Nanobody variants against a bacterial DUF3105 domain-containing protein

The surface that the nanobody covered on this bacterial DUF3105 domain-containing protein was a largely nonpolar patch of strands and adjoining loops, with a glutamine among the strands and charged residues around the rim. All structures and binding outcomes described here came from computation, and none was measured in an experiment.

Target sequence: MERDAGHERGSMLVQYNCRSYECGEDLVDKLTAVVSSYPPQVYLAPYPTMDAKIALAAPGKLLLLKAFDEDKIRGFIDANMDR

Starting nanobody (VHH) sequence: EVQLVESGGGLVQPGGSLRLSCAASGRTDRIYAMAWFRQAPGQEREFVAGIVFGGDFTLYADSVRGRFTNSRDNSKNTLYLQMNSLRAEDTAVYYCAALALRPGAELYVPTEYDYWGQGTLVTVSS

Predicted structure:
């Protein structure tokens, strides 16, 4: 059976808001490093008006984080990514 | 505090095209995602297409992938659904919905959405 979650459903967006939240000197670099270790359907974008510092959006699921947590970020991506 | 108004529904022949609009007003700065749902008689509302703000992450139901395109115009706070290659099974009332950001929300699930429009009827018939 062809998986319905082709590239669109396997896609994942990691977002950050460094306008409303303090990100320190390296949050975006750390997020970029994690995201770059995955195929291109995992991508990173700013969202400077959202009510969270870090958000991960997958088809049908949302994770919010108050701080960089590589294990949680990778766990969410791995669990929701279409392989 | 968020109002959504759909427009653009109507009667169209199979194979035709139609463009739906959803104008958002009020506290639109709180919207994280918007989606189109549809409901045919005797059926539950089903997800059609969605968009997550702040990255243009677009989602489509399989039944519409390749035929429907979600887009939005930030200057007008308007979400569009371009529907091409319409089929009889696309006949339904189409609803626009908006979701405020919260942990664990499921983007395909209608009960997760906080704000809803009134619906616009699309009929695909000879």
């Amino acid at each position: 059976m062809e998986r319905d979650a082709g590239h669109e459903r396997g896609s994942m967006l990691v977002q950050y808001n460094c306008r409303s939240y303090e990100c320190g000197e390296d949050l975006v670099d750390k997020l970029t490093a994690v995201v770059s270790s995955y195929p291109p359907q995992v991508y990173l974008a700013p969202y400077p008006t959202m009510d969270a510092k870090i958000a991960l959006a997958a088809p049908g699921k949302l994770l919010l984080l108050k701080a960089f947590d590589e294990d949680k970020i990778r766990g969410f991506i791995d669990a929701n990514m279409d392989r | 505090e968020v109002q959504l108004v759909e427009s653009g529904g109507g009667l169209v022949q199979p194979g035709g095209s139609l463009r739906l609009s959803c104008a958002a007003s009020g506290r639109t700065d709180r919207i994280y995602a918007m989606a189109w749902f549809r409901q045919a008689p005797g059926q539950e509302r089903e997800f059609v297409a969605g968009i997550v703000f702040g990255g243009d992450f677009t989602l489509y139901a399989d039944s519409v992938r390749g035929r429907f395109t979600n887009s939005r115009d930030n200057s007008k706070n308007t979400l569009y659904l371009q529907m091409n290659s319409l089929r009889a099974e696309d006949t339904a009332v189409y609803y626009c919905a908006a979701l405020a950001l919260r942990p664990g929300a499921e983007l395909y699930v209608p009960t997760e959405y906080d704000y809803w429009g009134q619906g616009t009827l699309v009929t695909v018939s000879s």

Residues are numbered sequentially along each chain, without an antibody numbering scheme. In the starting model, the binder's CDR1 and CDR2 met target Gln15 and Tyr47, and CDR2 extended across target Leu13 to Pro59. CDR3 lay over target Met50, Asp51, Leu62 and Leu64 and the turn at Pro59 and Gly60. Framework residues formed salt bridges with target Glu8 and Arg9.

Each variant was built on the template, meaning the best design up to that point, and was compared with it.

Variant 1. Ala100 to Arg and Glu112 to Asp, both in CDR3, gave a much higher predicted affinity. Ala100 had made no lasting contact, whereas the long, positive arginine formed a salt bridge with target Asp51. Position 112 had no stable contact as either acid. Elsewhere, binder Asp29 gained a backbone hydrogen bond to target Thr49, Tyr32 reached target Met50 and Leu107 reached target Leu62, while Gly104 lost its backbone bond to that leucine. The salt bridge was the likeliest cause of the gain, although neither change was tested alone. This variant became the template.

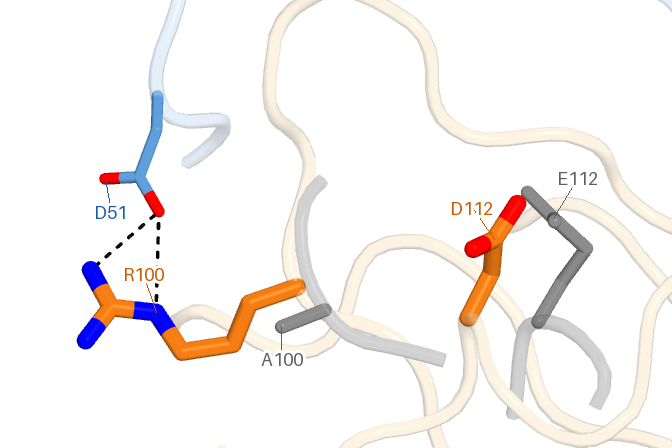
Ala100 to Arg and Glu112 to Asp with target Asp51; in the close-ups, old side chains are gray, new ones orange and target residues blue. Dashes in these pictures mark polar contacts in a single prediction; some don't hold up in repeat predictions, and the text doesn't count them.

Variant 2. With Tyr32 to Lys in CDR1 and Pro103 to Val in CDR3, predicted affinity was far lower. Tyr32 had hydrogen-bonded to target Gln15 and nestled against Tyr47, Met50 and Leu62, while Pro103 had rested on target Leu64. The variant could not be placed reliably on the target. A charge in mostly nonpolar surroundings and the loss of proline's rigidity could each have contributed.

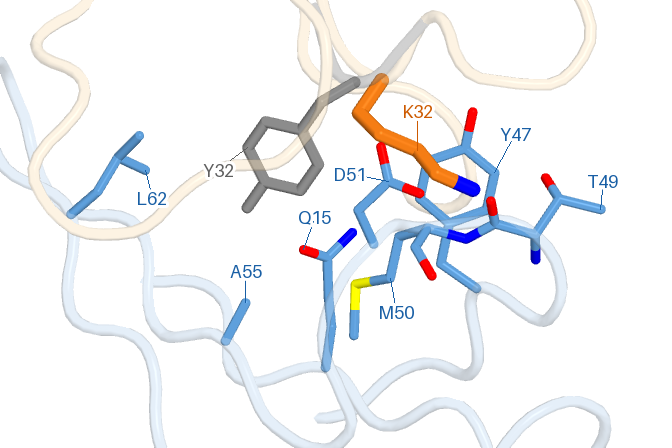
Tyr32 to Lys, overlaid on the template's pose, with target Gln15, Tyr47, Met50 and Leu62.

Variant 3. Gly54 to Thr and Phe57 to Ser, both in CDR2, were computed to be highly unfavorable together. The Phe57 ring had covered target Ser11, Leu13, Ala57, Ala58 and Pro59, an area too broad for a small polar serine. Gly54 had just grazed target Gln15 and Ala45 to Tyr47, where a branched side chain might crowd the backbone. No dependable binding geometry emerged, and the two effects could not be separated.

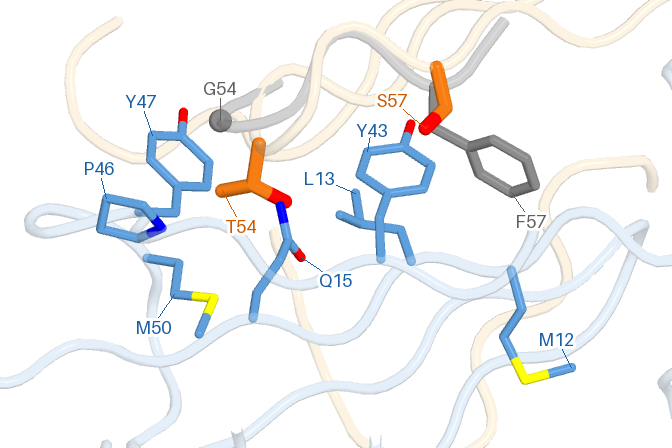
Phe57 to Ser and Gly54 to Thr, overlaid on the template's pose, with target Leu13, Gln15, Tyr43 and Tyr47.

Variant 4. Val52 to Ile in CDR2 was expected to make a much weaker binder. The valine had only brushed target Leu13, Gln15 and Ala57, yet one added carbon left the complex without a well-defined arrangement. Such light contacts did not explain the loss, although the position may have needed a close fit in size and shape.

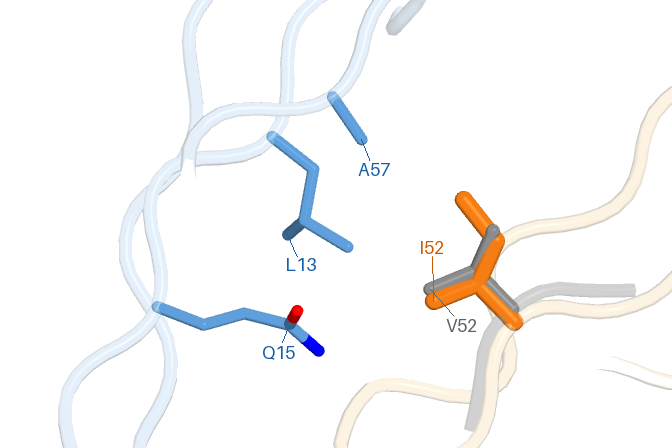
Val52 to Ile with target Leu13, Gln15 and Ala57.

Variant 5. Predicted affinity fell sharply with Leu107 to Pro in CDR3. The leucine had made a nonpolar contact with target Leu62, and the proline variant had no trustworthy placement. Proline has less reach, lacks a backbone NH and restricts the chain, so it may have both removed that contact and distorted the loop.

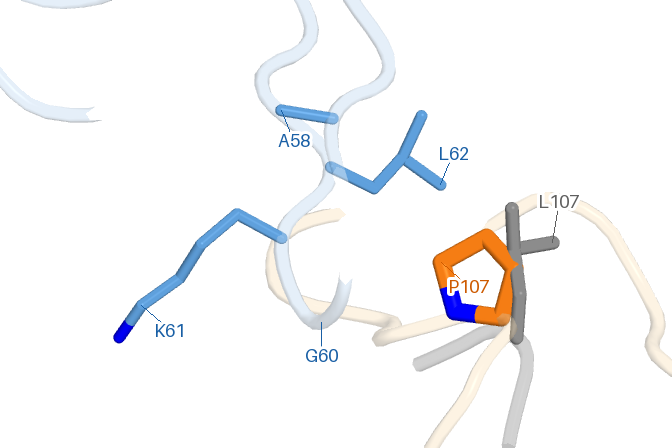
Leu107 to Pro with target Ala58, Gly60, Lys61 and Leu62.

Variant 6. Asp56 to Leu in CDR2, combined with Ala105 to Trp in CDR3, was computed to be strongly unfavorable. Both original residues were peripheral, with Asp56 skimming target Tyr43 and Ala105 skimming target Leu62. The variant's binding mode was uncertain, and the old contacts offered little explanation. The aspartate may have supported its turn, or the large indole may have lacked room.

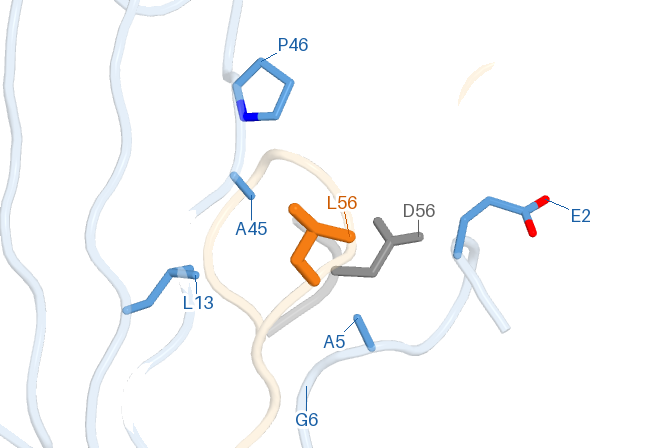
Asp56 to Leu with target Leu13, Ala45 and Pro46.

Variant 7. Ile31 to Leu in CDR1 and Val52 to Leu in CDR2 produced a far weaker expected binder. Ile31 had been linked to target Tyr47 by a backbone hydrogen bond, and Val52 had sat lightly against target Leu13, Gln15 and Ala57. No reliable complex was obtained. Both changes kept the nonpolar character but moved the branch point outward, which suggested a problem of shape at one or both sites.

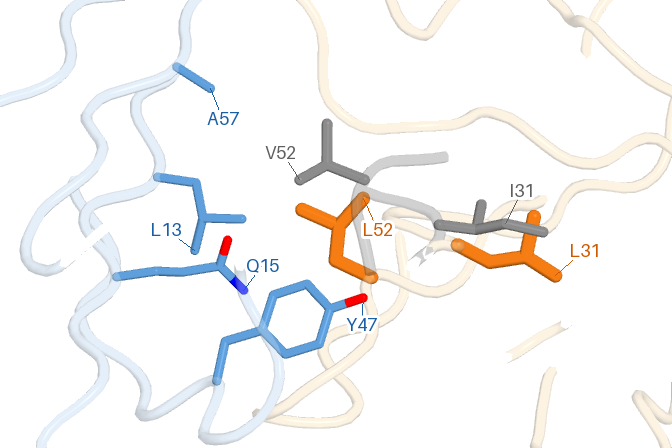
Val52 to Leu and Ile31 to Leu with target Leu13, Gln15, Tyr47 and Ala57.

Variant 8. Tyr108 to Gly in CDR3 lowered predicted affinity greatly. The tyrosine had lain against target Pro59 and Gly60, a turn whose proline ring and exposed backbone suit a flat aromatic partner. Glycine removed that surface and probably loosened CDR3, and the modelling did not settle on a binding position.

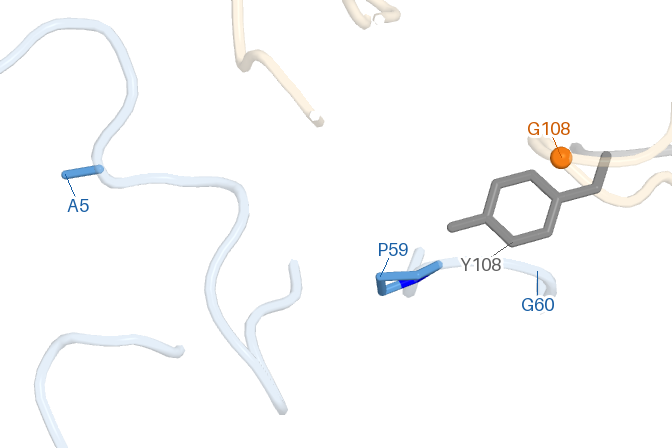
Tyr108 to Gly with target Pro59 and Gly60.

Variant 9. Leu101 to Phe in CDR3 was computed to be very unfavorable. Leu101 had fitted among target Met50, Asp51 and Leu64, whereas the variant could not be positioned with any certainty. Phenylalanine is also nonpolar, so its larger, flatter and more rigid side chain was the probable mismatch.

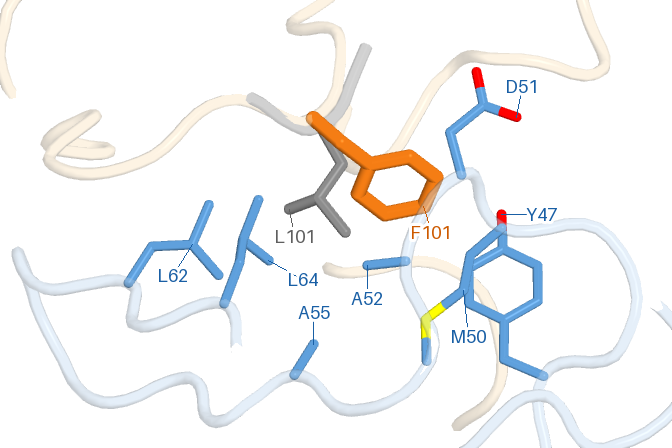
Leu101 to Phe with target Met50, Asp51, Leu62 and Leu64.

Variant 10. For Tyr32 to Met in CDR1, predicted affinity was much lower. Methionine offered nonpolar bulk for target Tyr47, Met50 and Leu62, but had neither the ring nor the hydroxyl with which tyrosine met target Gln15. The resulting model was unreliable. Because this change was made alone, it indicated that a flexible nonpolar chain was not enough here.

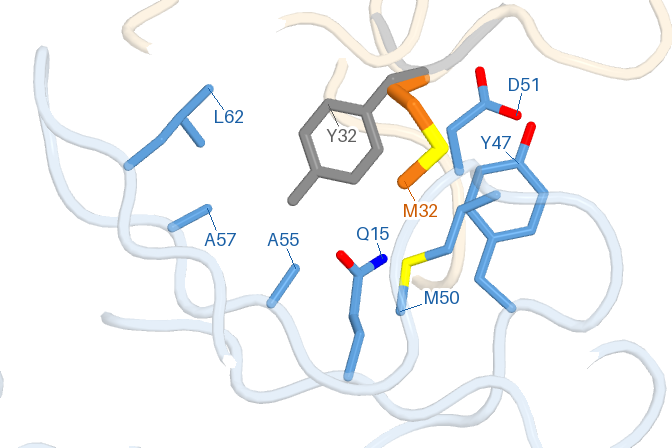
Tyr32 to Met, overlaid on the template's pose, with target Gln15, Tyr47, Met50 and Leu62.

Variant 11. Leu99 to Phe in CDR3 was expected to make a stronger binder. Leu99 had no consistent contact with the target, but the phenylalanine ring reached target Leu62, which binder Tyr32 and Leu107 already touched. The added bulk probably filled free space and buried more of that leucine, in contrast to position 101, where the binder's leucine had already been in contact. This variant became the template, retaining Arg100 and Asp112.

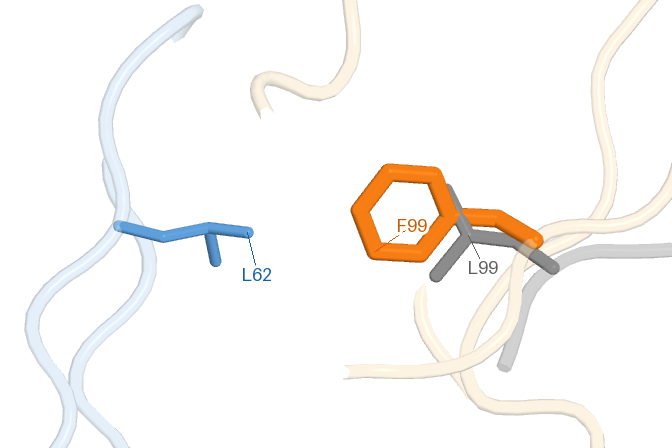
Leu99 to Phe with target Leu62.

Variant 12. Val52 to Leu and Thr58 to Tyr, both in CDR2, gave a far lower predicted affinity. Leu52 kept the contact that valine made with target Leu13. Thr58 had only skirted target Ala5 to Glu8, while Tyr58 leaned on Ala5 and Gly6, hydrogen-bonded to the Asp4 backbone and paired backbones with His7. Binder Arg72 and Asp73 also engaged target Arg3 and Met1, respectively, but Gly54 lost its backbone hydrogen bond to target Gln15. The additions along the target's N-terminal segment may have counted for less than a disturbed fit at the center. Neither change was isolated, though Leu52 had also been present in variant 7.

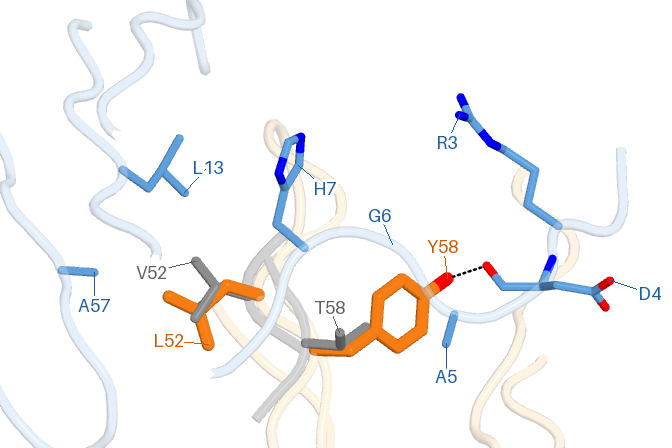
Thr58 to Tyr and Val52 to Leu with target Arg3 to His7, Leu13 and Ala57.

Variant 13. Tyr32 to Leu in CDR1 and Phe53 to Tyr in CDR2 were computed to be strongly unfavorable as a pair. Both original rings had touched target Tyr47, and both residues had hydrogen-bonded to target Gln15, Phe53 through the backbone. The variant had no credible docked arrangement. Losing the ring and hydroxyl at 32 could have been sufficient, as in variant 10, so the effect of the new hydroxyl at 53 remained unknown.

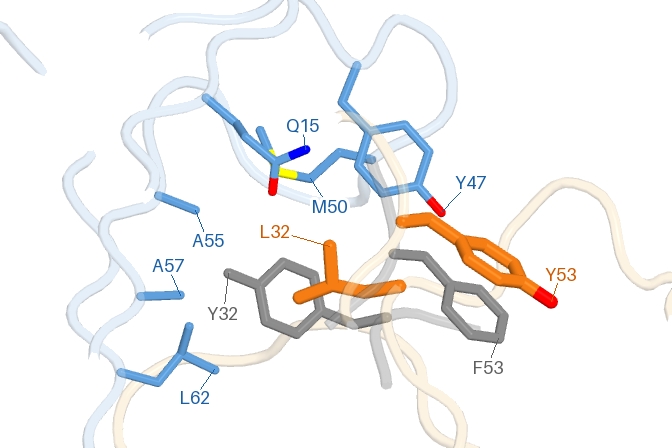
Tyr32 to Leu and Phe53 to Tyr with target Gln15, Tyr47, Met50 and Leu62.

Variant 14. A much weaker binder was expected from Val52 to Ser in CDR2. In this template the valine rested against target Leu13, and a smaller, polar serine would cover that leucine poorly. The variant's placement was doubtful. Since the larger isoleucine had also fared badly on its own, the site appeared to favor valine's particular size and shape.

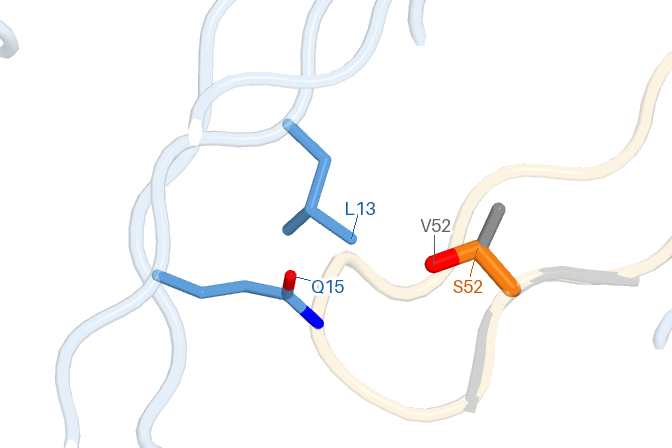
Val52 to Ser, overlaid on the template's pose, with target Leu13 and Gln15.

Variant 15. Tyr32 to Asn in CDR1 brought a steep drop in predicted affinity. Asparagine can form hydrogen bonds, but it was probably too short to reach target Gln15 and too polar to replace the ring among Tyr47, Met50 and Leu62. No well-supported complex resulted. Together with the methionine result, this suggested that neither polarity nor nonpolar bulk alone could stand in for tyrosine.

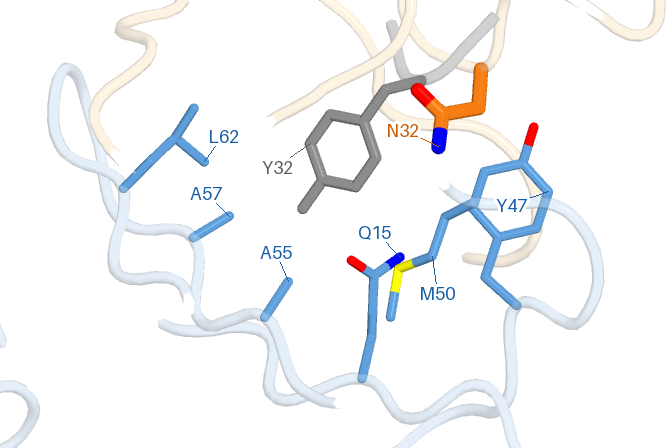
Tyr32 to Asn, overlaid on the template's pose, with target Gln15, Tyr47, Met50 and Leu62.

Variant 16. Thr58 to Lys in CDR2 and Ala105 to Met in CDR3 left predicted affinity essentially unchanged. Lys58 just grazed target Ala5, and Met105 touched target Leu62 as faintly as alanine had. Binder Tyr32 gained contact with target Ala55 and Leu107 with target Gly60, while Gly54 lost its backbone hydrogen bond to target Gln15. That loss therefore did not always accompany a large penalty. These edge positions seemed to accept flexible side chains without benefit, and the template was kept.

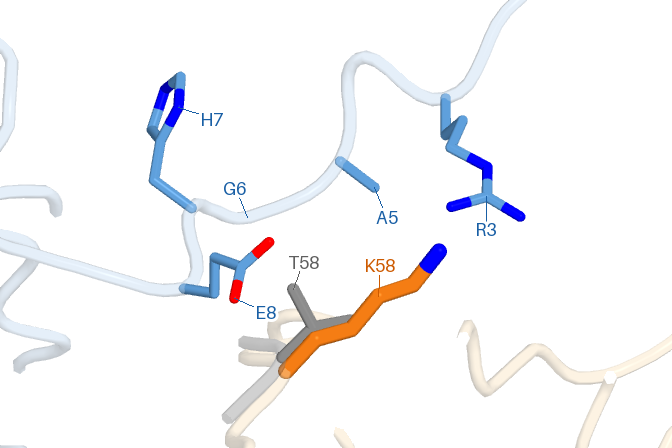
Thr58 to Lys with target Arg3 and Ala5 to Glu8.

Variant 17. With Tyr32 to Thr in CDR1 and Pro103 to Leu in CDR3, the design was expected to be a far weaker binder. Threonine kept a hydroxyl but lacked the ring that carried it to target Gln15 past Tyr47, Met50 and Leu62. Leucine replaced the rigid proline that had rested on target Leu64. The binding mode was again unresolved. Pro103 was only ever changed together with Tyr32, so its own importance stayed uncertain.

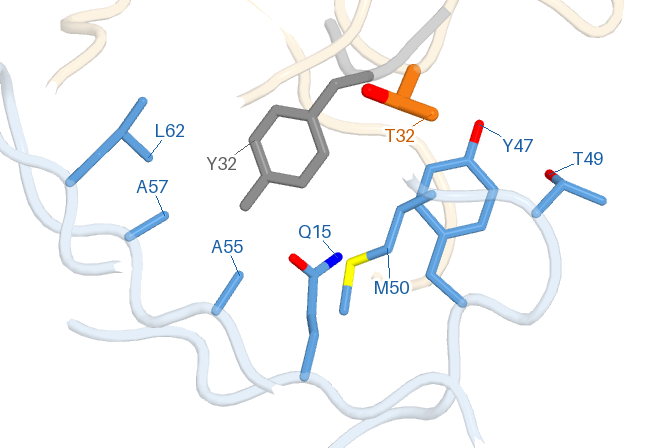
Tyr32 to Thr, overlaid on the template's pose, with target Gln15, Tyr47, Met50 and Leu62.

The best design overall was variant 11, which carried Leu99 to Phe, Ala100 to Arg and Glu112 to Asp. Its predicted affinity was much higher than that of the starting nanobody, and its interface was modelled with confidence.

Final sequence: EVQLVESGGGLVQPGGSLRLSCAASGRTDRIYAMAWFRQAPGQEREFVAGIVFGGDFTLYADSVRGRFTNSRDNSKNTLYLQMNSLRAEDTAVYYCAAFRLRPGAELYVPTDYDYWGQGTLVTVSS

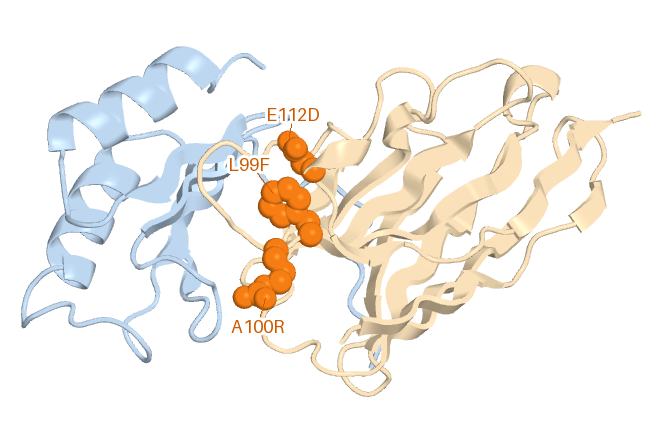
The whole final complex, with the target in pale blue, the binder in pale orange and side chains that differ from the start as orange spheres.

The predictions favored a binder that closely covered the target's nonpolar patch while satisfying Gln15 and Asp51. Binder position 32 called for tyrosine, which combined a hydrogen bond to Gln15 with a ring against Tyr47, Met50 and Leu62. Single changes also supported a compact valine at 52 against target Leu13, leucine at 101 beside Met50 and Leu64, phenylalanine at 99 and leucine at 107 against Leu62, and tyrosine at 108 over Pro59 and Gly60. Arginine at 100 opposite target Asp51 and phenylalanine at 57 across Leu13 and Pro59 were favored too, though on evidence from paired changes. In the final model, binder Arg30 also formed a salt bridge with Asp51, and backbone hydrogen bonds tied CDR1 and CDR2 to target Gln15, Tyr43, Tyr47 and Thr49.

The predictions argued against removing the rings at 32 and 108, resizing Val52, enlarging Leu101 or putting proline at 107. Extra contacts with the target's N-terminal segment did not ensure a higher predicted affinity. The computed gains came with longer or larger CDR3 side chains at positions that had made no lasting contact, with the existing central side chains left in place.